# Side-chain swaps at an antibody interface with PaREP2a

The target is PaREP2a from Pyrobaculum, and the sequence used here may represent one domain of the protein. Its binding site consists mainly of β-strands and adjoining loops, where aromatic and aliphatic side chains lie alongside charged ones.

Target sequence: MELPPGAKYKVYKTKKYTIYYLLDNVELKSEPERRIISGGHEFLYFGNTIVIRPIESSQAREAP

Starting antibody Fv: VH: QVQLVQSGAEVKKPGASVKVSCKASGYTFTEYVIHWVRQAPGQGLEWMGYILPEYGRTKYNEKFRGKATMTSDTSASTAYMELSSLRSDDTAVYYCARPEGFFGSIAYWGQGTTVTVSS VL: DIVMTQSPSTLSASVGDRVTITCKASQDVEDLLAWYQQKPGKAPKLLISDADTLASGVPSRFSGSGSGTEFTLTISSLQPDDFATYFCQQDLFALSTFGQGTKLEIK

Co-folded model of the target and the binder:
């Protein structure tokens, strides 16, 4: 999985994963193997890479 | 050495608000998220959310959305959490905490701030 | 959301015992699992990160294992300083959830 040129992110590594926390809205070309939505963020899995992308704040207004 | 020093205990009445501070030292404040975690009396740990100070970006546990507001002051290396419309079940110890890296396991914890809400 | 369930809720043991605490995740969390120790009136202390990596300054009698959905914390020879409450946490970033805790008491 490759991020577009000029994309802004923070990188964090675990034993198994390289994790990109996106700072900008970024369109991704590949489909993830696994997608989790929680806490206003998407967690997109691409092999040993996880991309974390924020979701629009409109979801944040729904209380439990 | 990394340190997180929190503001002192608060006693509040229902309906009030409270703002807890968390002053960071020993590292570059903008490079790490700050988590907020609460612990009600005799209960476990409950993650409330985090703030990334560099951009003011926040992420809330949905349970606390609308209840908690997390902010930061980069010039003072200080994170804040404000609780609004306090109820008795908001009585808890509130911790700020920083992961070991940008994210991940939480290695550094503030001493906790006890907020007591009673009539 | 991911639910972390610890067992047992309370464990009574004597100094010198080997004890094991289990944490189960409702979904696969890989090895992104941490363990914390908390004593009354104190903040939690990180013991183990990434399921099995000992944090700096933590005695070697503590060890962690597991991956996926089931994890264990083991104390090989219990010391007086180890009586505390232990929490597991999945640290799938931004979405940290803690287990309900295991209280380790003197028998």
């Amino acid at each position: 999985m490759e991020l577009p040129p000029g994309a802004k992110y923070k990188v964090y590594k675990t034993k198994k994963y390289t994790i990109y926390y996106l700072l900008d809205n970024v369109e991704l070309k590949s489909e993830p193997e696994r997608r989790i939505i929680s806490g206003g963020h998407e967690f997109l899995y691409f092999g040993n890479t996880i991309v974390i992308r924020p979701i629009e704040s409109s979801q944040a207004r729904e209380a439990p | 050495q990394v340190q997180l020093v929190q503001s002192g205990a608060e006693v509040k009445k229902p309906g009030a608000s409270v703002k807890v501070s968390c002053k960071a030292s020993g590292y570059t404040f903008t490079e790490y998220v700050i988590h907020w975690v609460r612990q009600a009396p005799g209960q476990g740990l409950e993650w409330m959310g985090y703030i990334l100070p560099e951009y003011g970006r926040t992420k809330y546990n949905e349970k606390f959305r609308g209840k908690a507001t997390m902010t930061s002051d980069t010039s003072a290396s200080t994170a804040y959490m404000e609780l609004s419309s306090l109820r008795s079940d908001d009585t808890a110890v509130y911790y700020c905490a920083r992961p070991e890296g940008f994210f991940g396991s939480i290695a550094y914890w503030g001493q906790g701030t006890t907020v007591t809400v009673s009539s | 959301d991911i639910v972390m369930t610890q067992s047992p809720s309370t464990l009574s043991a004597s100094v010198g015992d080997r004890v094991t605490i289990t944490c189960k995740a409702s979904q696969d969390v890989e090895d992104l699992l941490a363990w914390y120790q908390q004593k009354p009136g104190k903040a939690p202390k990180l013991l183990i990160s990434d399921a099995d990596t000992l944090a700096s300054g933590v005695p070697s009698r503590f060890s962690g294992s597991g991956s996926g959905t089931e994890f264990t914390l083991t104390i090989s020879s219990l010391q007086p300083d180890d009586f505390a409450t232990y929490f597991c946490q999945q640290d799938l970033f931004a979405l940290s959830t803690f287990g309900q805790g295991t209280k380790l008491e003197i028998k």

All structures and binding effects described here come from computation, and none has been measured. Numbering runs sequentially along each chain rather than following an antibody scheme. Binder residues are marked VH or VL, and unmarked residues belong to the target. Each variant is made from, and compared with, the best design up to that point, called the working design.

## CDR-H2 and CDR-L2

The first variant carries VH Lys59Glu, replacing a CDR-H2 lysine that rests against the target's Gly39 and His41. The swap seems to do nothing for predicted binding and is not kept. Glutamate retains the His41 contact but not Gly39, while VL Phe93 loses Ile52. A positive charge here appears dispensable.

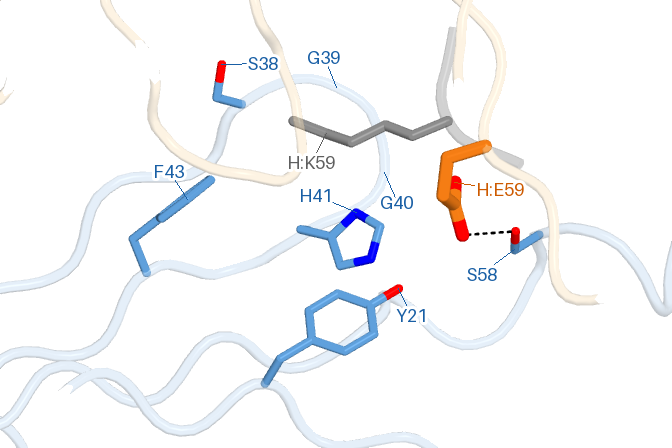
VH Lys59Glu is shown with the old side chain in gray, the new one in orange, and target residues including Gly39 and His41 in blue. Here and below, any dashes link polar atoms that lie close in one sampled model; the text follows the consensus of the predictions, so the two can differ.

VH Tyr55Ala removes a CDR-H2 ring that lies against Leu23. This variant is predicted to bind about as strongly as the working design, which stays unchanged. Alanine makes no lasting target contact. Elsewhere, VL Asp50 meets Lys15, while VL Asp31 leaves Lys16 and VL Phe93 leaves Ile52. The ring's contact with Leu23 probably contributes little.

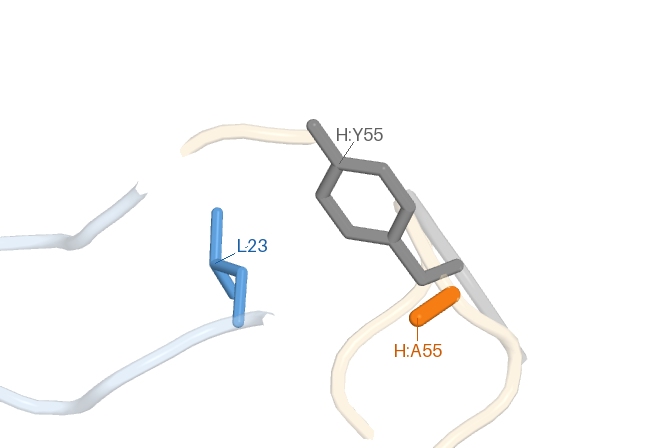
VH Tyr55Ala is shown beside target Leu23.

In CDR-L2, VL Asp50Leu replaces an aspartate that only grazes Thr14 and Lys15. Were the binder to adopt it, essentially no change in binding would be expected, so aspartate stays. Leucine settles against Thr14 and the pose shifts: VH Arg57 trades Leu23 for Pro54, and VH Phe103 loses its packing with Tyr12. These gains and losses may cancel.

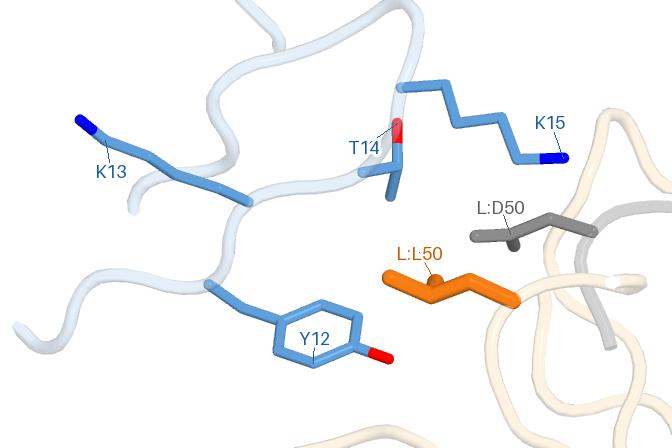
VL Asp50Leu is shown with target residues Tyr12 through Lys15.

VH Lys59Leu puts an uncharged side chain in place of the lysine touching Gly39 and His41. The swap appears neutral in the prediction and is set aside. Leucine preserves both contacts. With lysine, glutamate and leucine faring alike, this position seems largely indifferent to charge.

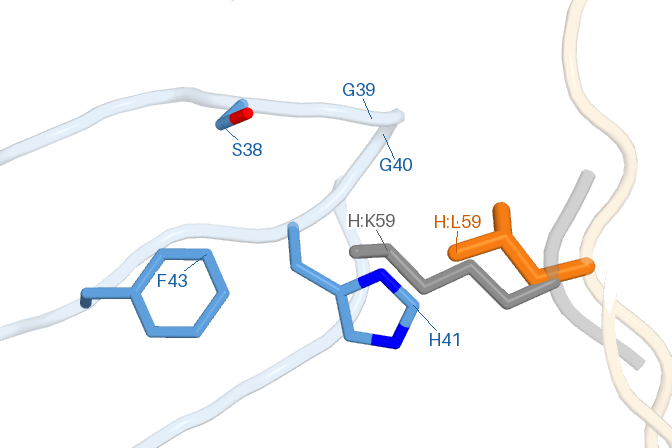
VH Lys59Leu is shown near target Gly39, His41 and Phe43.

## CDR-L3 and CDR-H3

VL Ala94Leu enlarges a CDR-L3 residue that scarcely reaches Phe43. The variant is predicted to bind far more strongly and becomes the working design. Leucine nestles among Tyr21, His41, Phe43 and Ile52, probably filling a largely hydrophobic space that a methyl group leaves open.

The pose also shifts. VH Phe102 gains Tyr12, VL Asp50 gains Lys15, and VL Glu30 forms a hydrogen bond to Tyr45. VH Tyr50 and VH Arg57 give up contacts with Tyr21, and the arginine loses its hydrogen bond to the Leu22 backbone, losses that the new arrangement apparently outweighs.

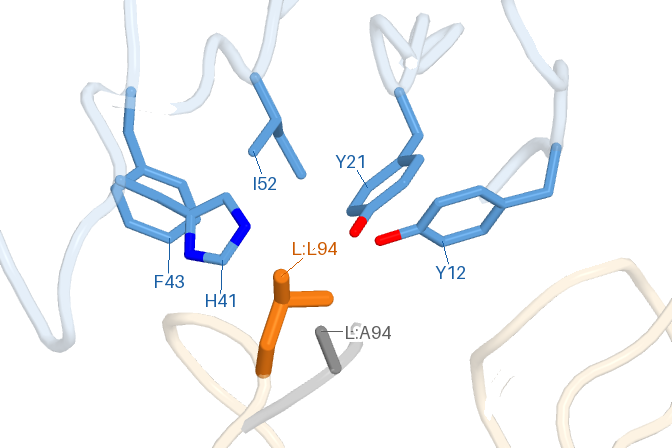
VL Ala94Leu is shown among target Tyr21, His41, Phe43 and Ile52.

VH Gly101Glu adds a side chain at a CDR-H3 position with no persistent target contact. Adopting it would leave computed binding about the same, so glycine remains. Glutamate lies against Tyr12 and hydrogen-bonds to the Lys13 backbone, while VL Glu30 loses its bond to Tyr45. The cost of ordering and partly desolvating glutamate may offset its new contacts.

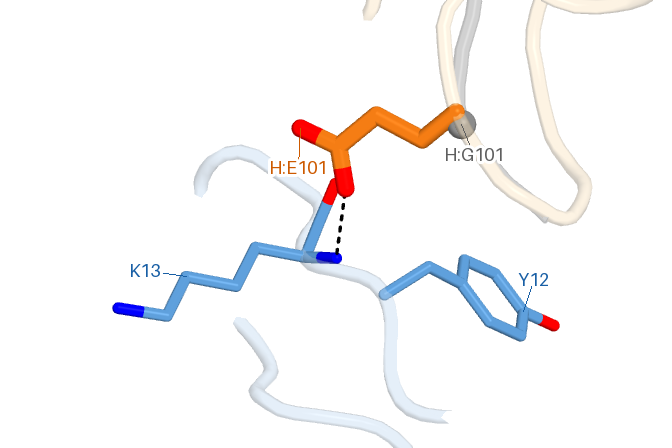
VH Gly101Glu is shown with target Tyr12 and Lys13.

## Acidic and aromatic residues of VL

VL Glu30Asp shortens a CDR-L1 side chain that rests on Tyr17, hydrogen-bonds to Tyr17 and Tyr45, and forms a salt bridge with Arg34. The swap seems to hurt predicted binding and is dropped. In a shifted pose, aspartate still touches Tyr17 but pairs with Lys16 in place of the former polar partners, and VH loses contacts with Tyr12, Leu23 and Gly39. Since the charge is conserved, glutamate's extra reach probably matters.

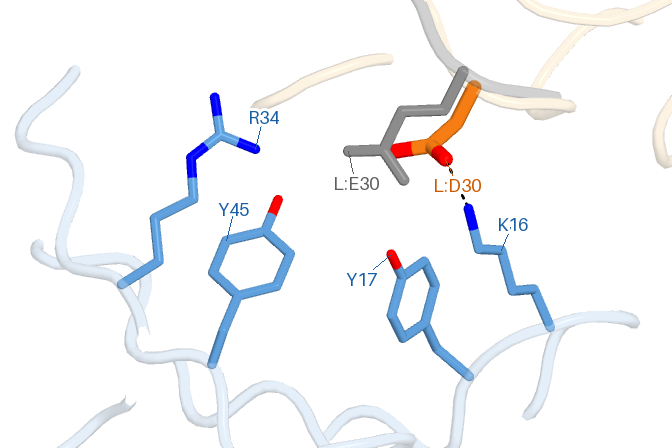
VL Glu30Asp is shown with target Lys16, Tyr17, Arg34 and Tyr45.

VL Phe93Ser removes a CDR-L3 ring that, in the working design, covers Ile36, Ser38 and Phe43. The variant is modelled as binding far less strongly and is not carried forward. Serine only brushes Phe43, the pose moves, and VL Leu94 loses Ile52. Despite new contacts elsewhere with Gly39 and Lys16, a small polar residue seems a poor match for this mostly nonpolar strand surface.

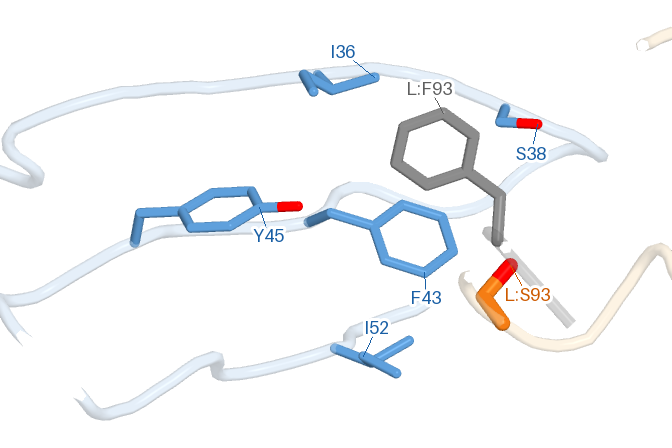
VL Phe93Ser is shown near target Ile36, Ser38 and Phe43.

VL Asp52Tyr replaces the CDR-L2 aspartate that forms a salt bridge with Lys15. Were the binder to take it on, the predicted result would be a large loss of binding, so aspartate is retained. Tyrosine makes only glancing contact with Lys15. VH Arg57 regains Tyr21 and Leu22, but contacts with Tyr12, Thr14 and Tyr45 are lost. The likeliest cause is that a neutral ring cannot replace the charge pair.

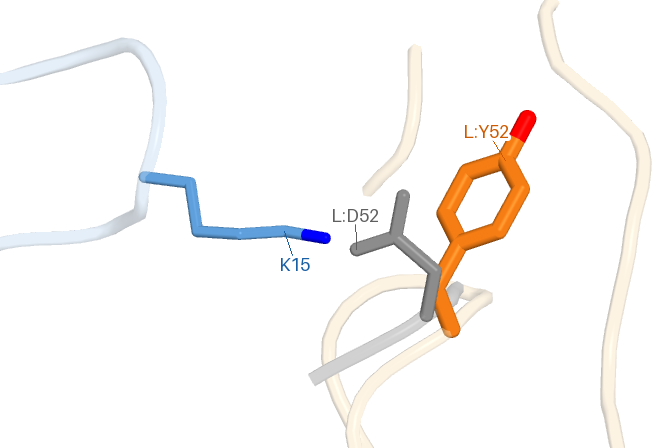
VL Asp52Tyr is shown beside target Lys15.

VL Phe93Tyr adds a hydroxyl to the ring lying over Ile36, Ser38 and Phe43. The swap appears to help predicted binding and joins VL Ala94Leu in the working design. Tyrosine touches the same residues, with no new hydrogen bond evident, so the contacts do not explain the gain.

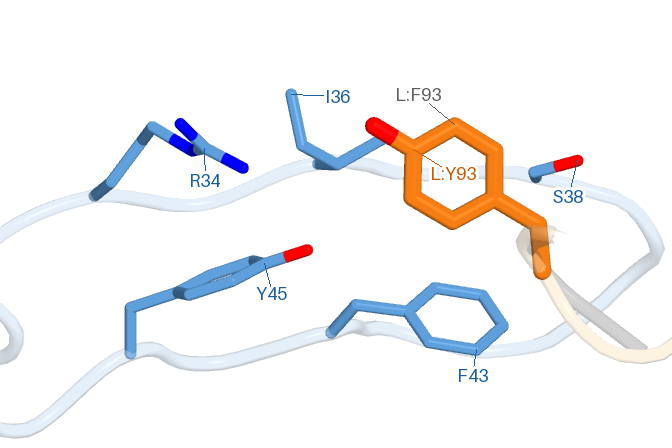
VL Phe93Tyr is shown with target Arg34, Ile36, Ser38, Phe43 and Tyr45.

## The CDR3 rings and the CDR-H1 edge

VH Phe103Thr replaces a CDR-H3 ring that sits against Tyr12. This variant is expected to bind much more weakly than the working design and is discarded. Threonine hardly reaches Tyr12, and the neighbouring VH Phe102 also loses that contact. The adjacent rings may therefore work together in covering the target tyrosine.

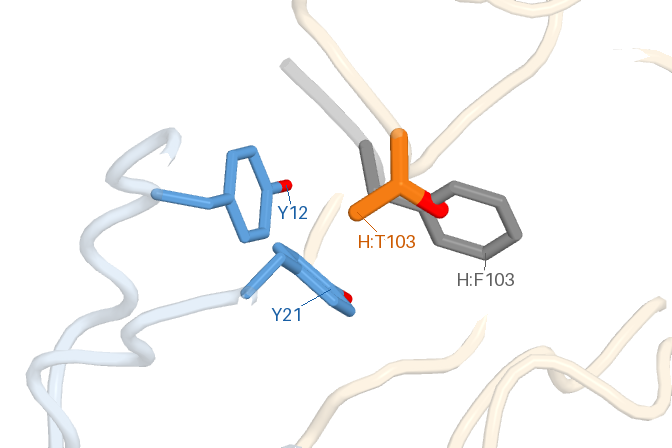
VH Phe103Thr is shown with target Tyr12 and Tyr21.

VL Tyr93Met exchanges the ring on Ile36, Ser38 and Phe43 for a flexible chain. Accepting it would bring a large drop in computed binding, so tyrosine stays. Methionine keeps Ile36 and Phe43 but not Ser38, while VH Phe103 gains Tyr21. Together with the serine result, this suggests that the surface favors a broad, rigid ring and that hydrophobicity alone is insufficient.

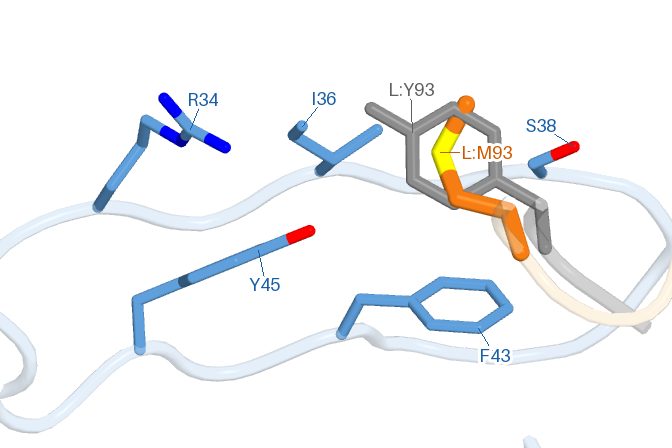
VL Tyr93Met is shown near target Ile36, Ser38 and Phe43.

In CDR-H1, VH Thr30Ala trims a residue in only marginal contact with Lys10. The swap seems to hurt predicted binding greatly and is not kept. Alanine has no stable target contact, and the rest of the interface shows no change. The contacts do not account for so large an effect, although threonine might help shape its loop.

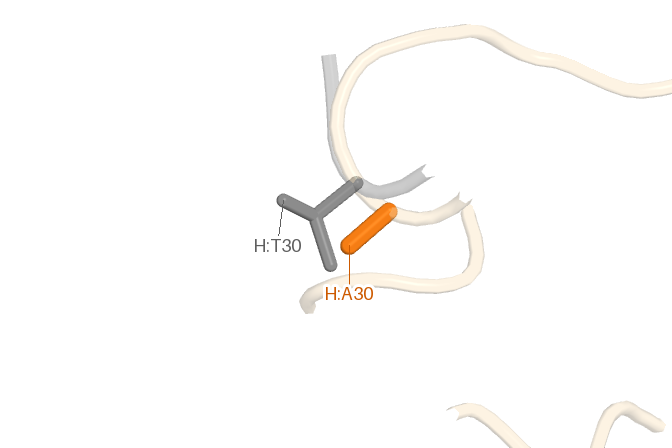
VH Thr30Ala is shown with no target residue close enough to be drawn.

## CDR-L1 and the Tyr17 surface

VL Leu32Phe introduces a ring where leucine leans on Thr14. The variant is predicted to bind more strongly and becomes the working design, retaining VL Leu94 and VL Tyr93. As the pose adjusts, phenylalanine lies against Tyr17 and Ile19 instead. VH Lys59 gains packing with Gly39, and VH Arg65 loses a salt bridge with Glu62. The larger ring probably benefits from reaching a more hydrophobic patch.

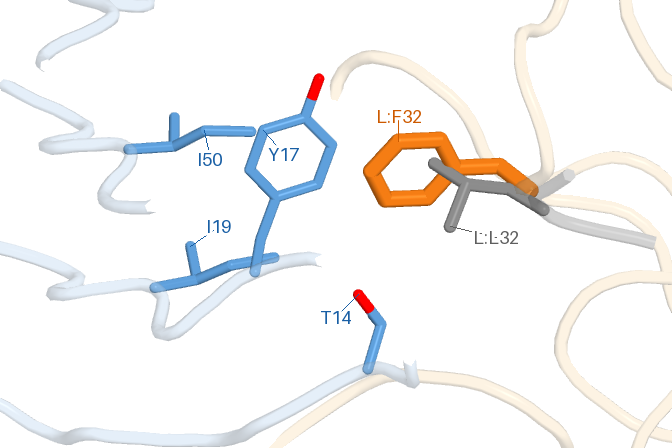
VL Leu32Phe is shown with target Thr14, Tyr17, Ile19 and Ile50.

VL Glu30Leu removes the carboxylate that engages Tyr17, Tyr45 and Arg34. Were it adopted, a large loss of binding would be expected, and the working design keeps glutamate. Leucine touches both tyrosines, but its side chain offers neither hydrogen bonds nor charge. In the shifted pose, VL Asp28 pairs with Arg34, while VH Glu31 loses its salt bridge with Lys10. Nonpolar contact apparently cannot stand in for the polar network.

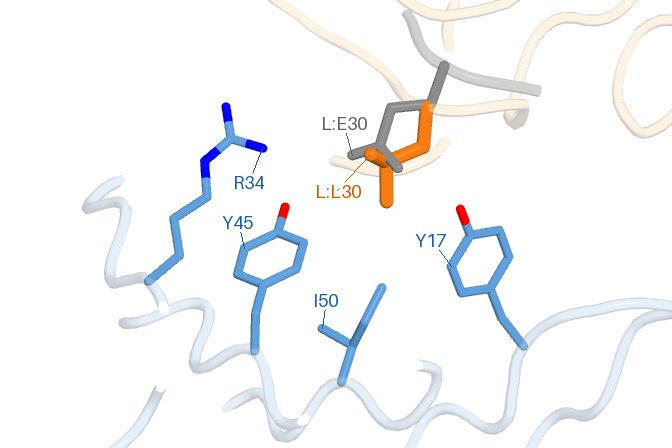
VL Glu30Leu is shown among target Tyr17, Arg34, Tyr45 and Ile50.

## Loops facing the target's tyrosines

VH Gly101Glu is now placed in the design containing VL Tyr93 and VL Phe32, where the glycine still has no regular target partner. The swap again seems to leave predicted binding unchanged and is not kept. Glutamate makes the same contacts with Tyr12 and the Lys13 backbone, this time with no loss elsewhere. Added contacts evidently need not yield a net gain.

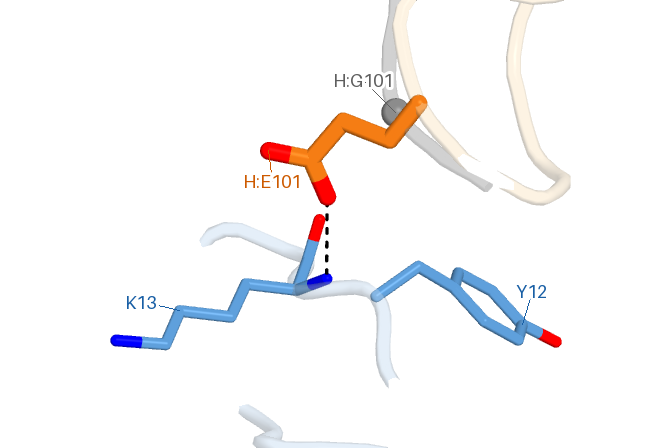
VH Gly101Glu is shown next to target Tyr12 and Lys13.

VL Leu94Val shortens the side chain seated among Tyr21, His41, Phe43 and Ile52. The variant is computed to bind far less strongly than the working design, so leucine remains. Valine reaches only His41, although VH Tyr50 and VH Phe103 pick up contacts with Tyr21. Like alanine, valine seems too short to span this space.

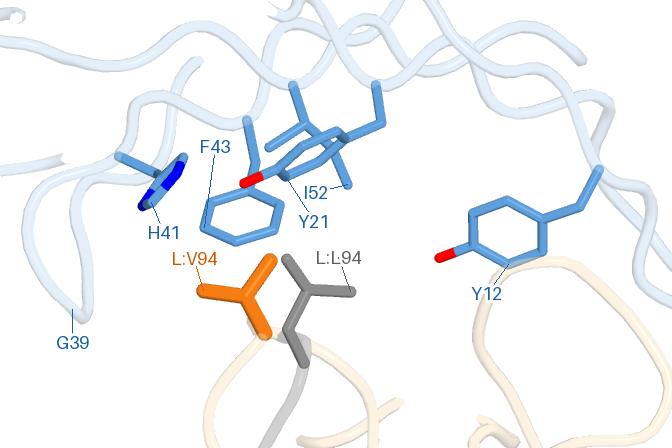
VL Leu94Val is shown with target Tyr21, His41, Phe43 and Ile52.

VL Glu30Phe substitutes an aromatic ring for the glutamate bonded to Tyr17, Tyr45 and Arg34. Taking it on would sharply reduce predicted binding, so it is left out. Phenylalanine touches the same residues without the hydrogen bonds or salt bridge. The pose shifts, and new VL contacts with Tyr17, Arg34 and Ile50 come with VH losses at Lys10, Tyr12 and Leu23. The aspartate, leucine and phenylalanine results together suggest a need for both charge and reach.

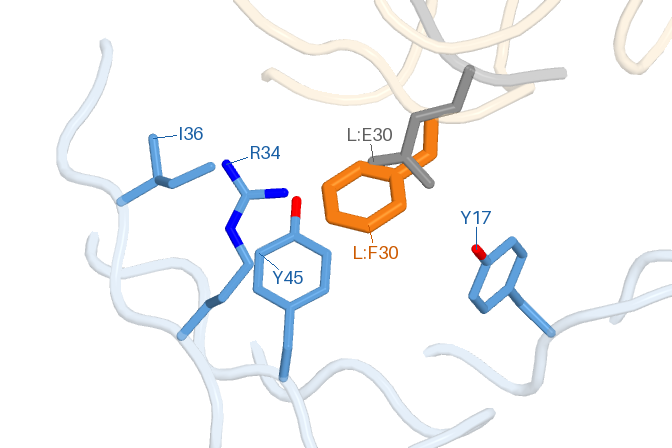
VL Glu30Phe is shown with target Tyr17, Arg34, Ile36 and Tyr45.

## The whole interface

The best design overall combines VL Leu32Phe, VL Phe93Tyr and VL Ala94Leu with an unchanged VH. It is predicted to bind far better than the starting design, and its interface is modelled with confidence.

Final sequence: VH: QVQLVQSGAEVKKPGASVKVSCKASGYTFTEYVIHWVRQAPGQGLEWMGYILPEYGRTKYNEKFRGKATMTSDTSASTAYMELSSLRSDDTAVYYCARPEGFFGSIAYWGQGTTVTVSS VL: DIVMTQSPSTLSASVGDRVTITCKASQDVEDFLAWYQQKPGKAPKLLISDADTLASGVPSRFSGSGSGTEFTLTISSLQPDDFATYFCQQDLYLLSTFGQGTKLEIK

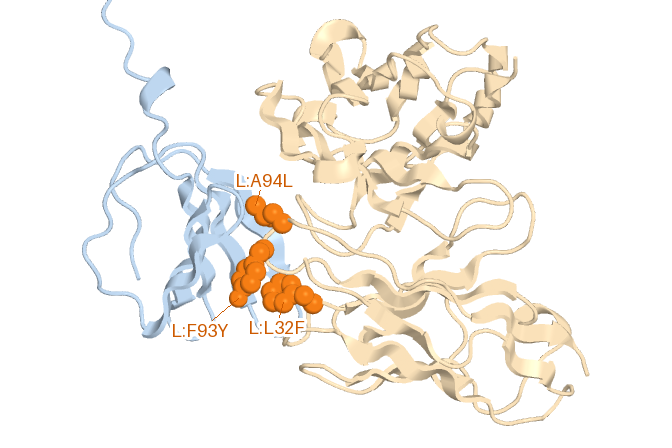
The final complex is shown with the target in pale blue, the binder in pale orange, and side chains that differ from the start as orange spheres.

Against this target, the predictions favor large side chains fitted to the nonpolar strand surface. VL position 94 prefers leucine, long enough to reach Tyr21, His41, Phe43 and Ile52. VL position 93 prefers a ring over Ile36, Ser38 and Phe43, with tyrosine the best of those tried. Phenylalanine suits both VL position 32, against Tyr17 and Ile19, and VH position 103, against Tyr12.

They also favor well-placed acids: VL Glu30 for Tyr17, Arg34 and Tyr45, and VL Asp52 for Lys15. VH Thr30 is worth retaining, though its role is unexplained. VH positions 55, 59 and 101 and VL position 50 tolerate the swaps tried without benefiting from them. The changes to avoid, by these predictions, are shrinking VL Leu94, removing the ring from VL Tyr93 or VH Phe103, shortening VL Glu30, and trading either key carboxylate for uncharged bulk.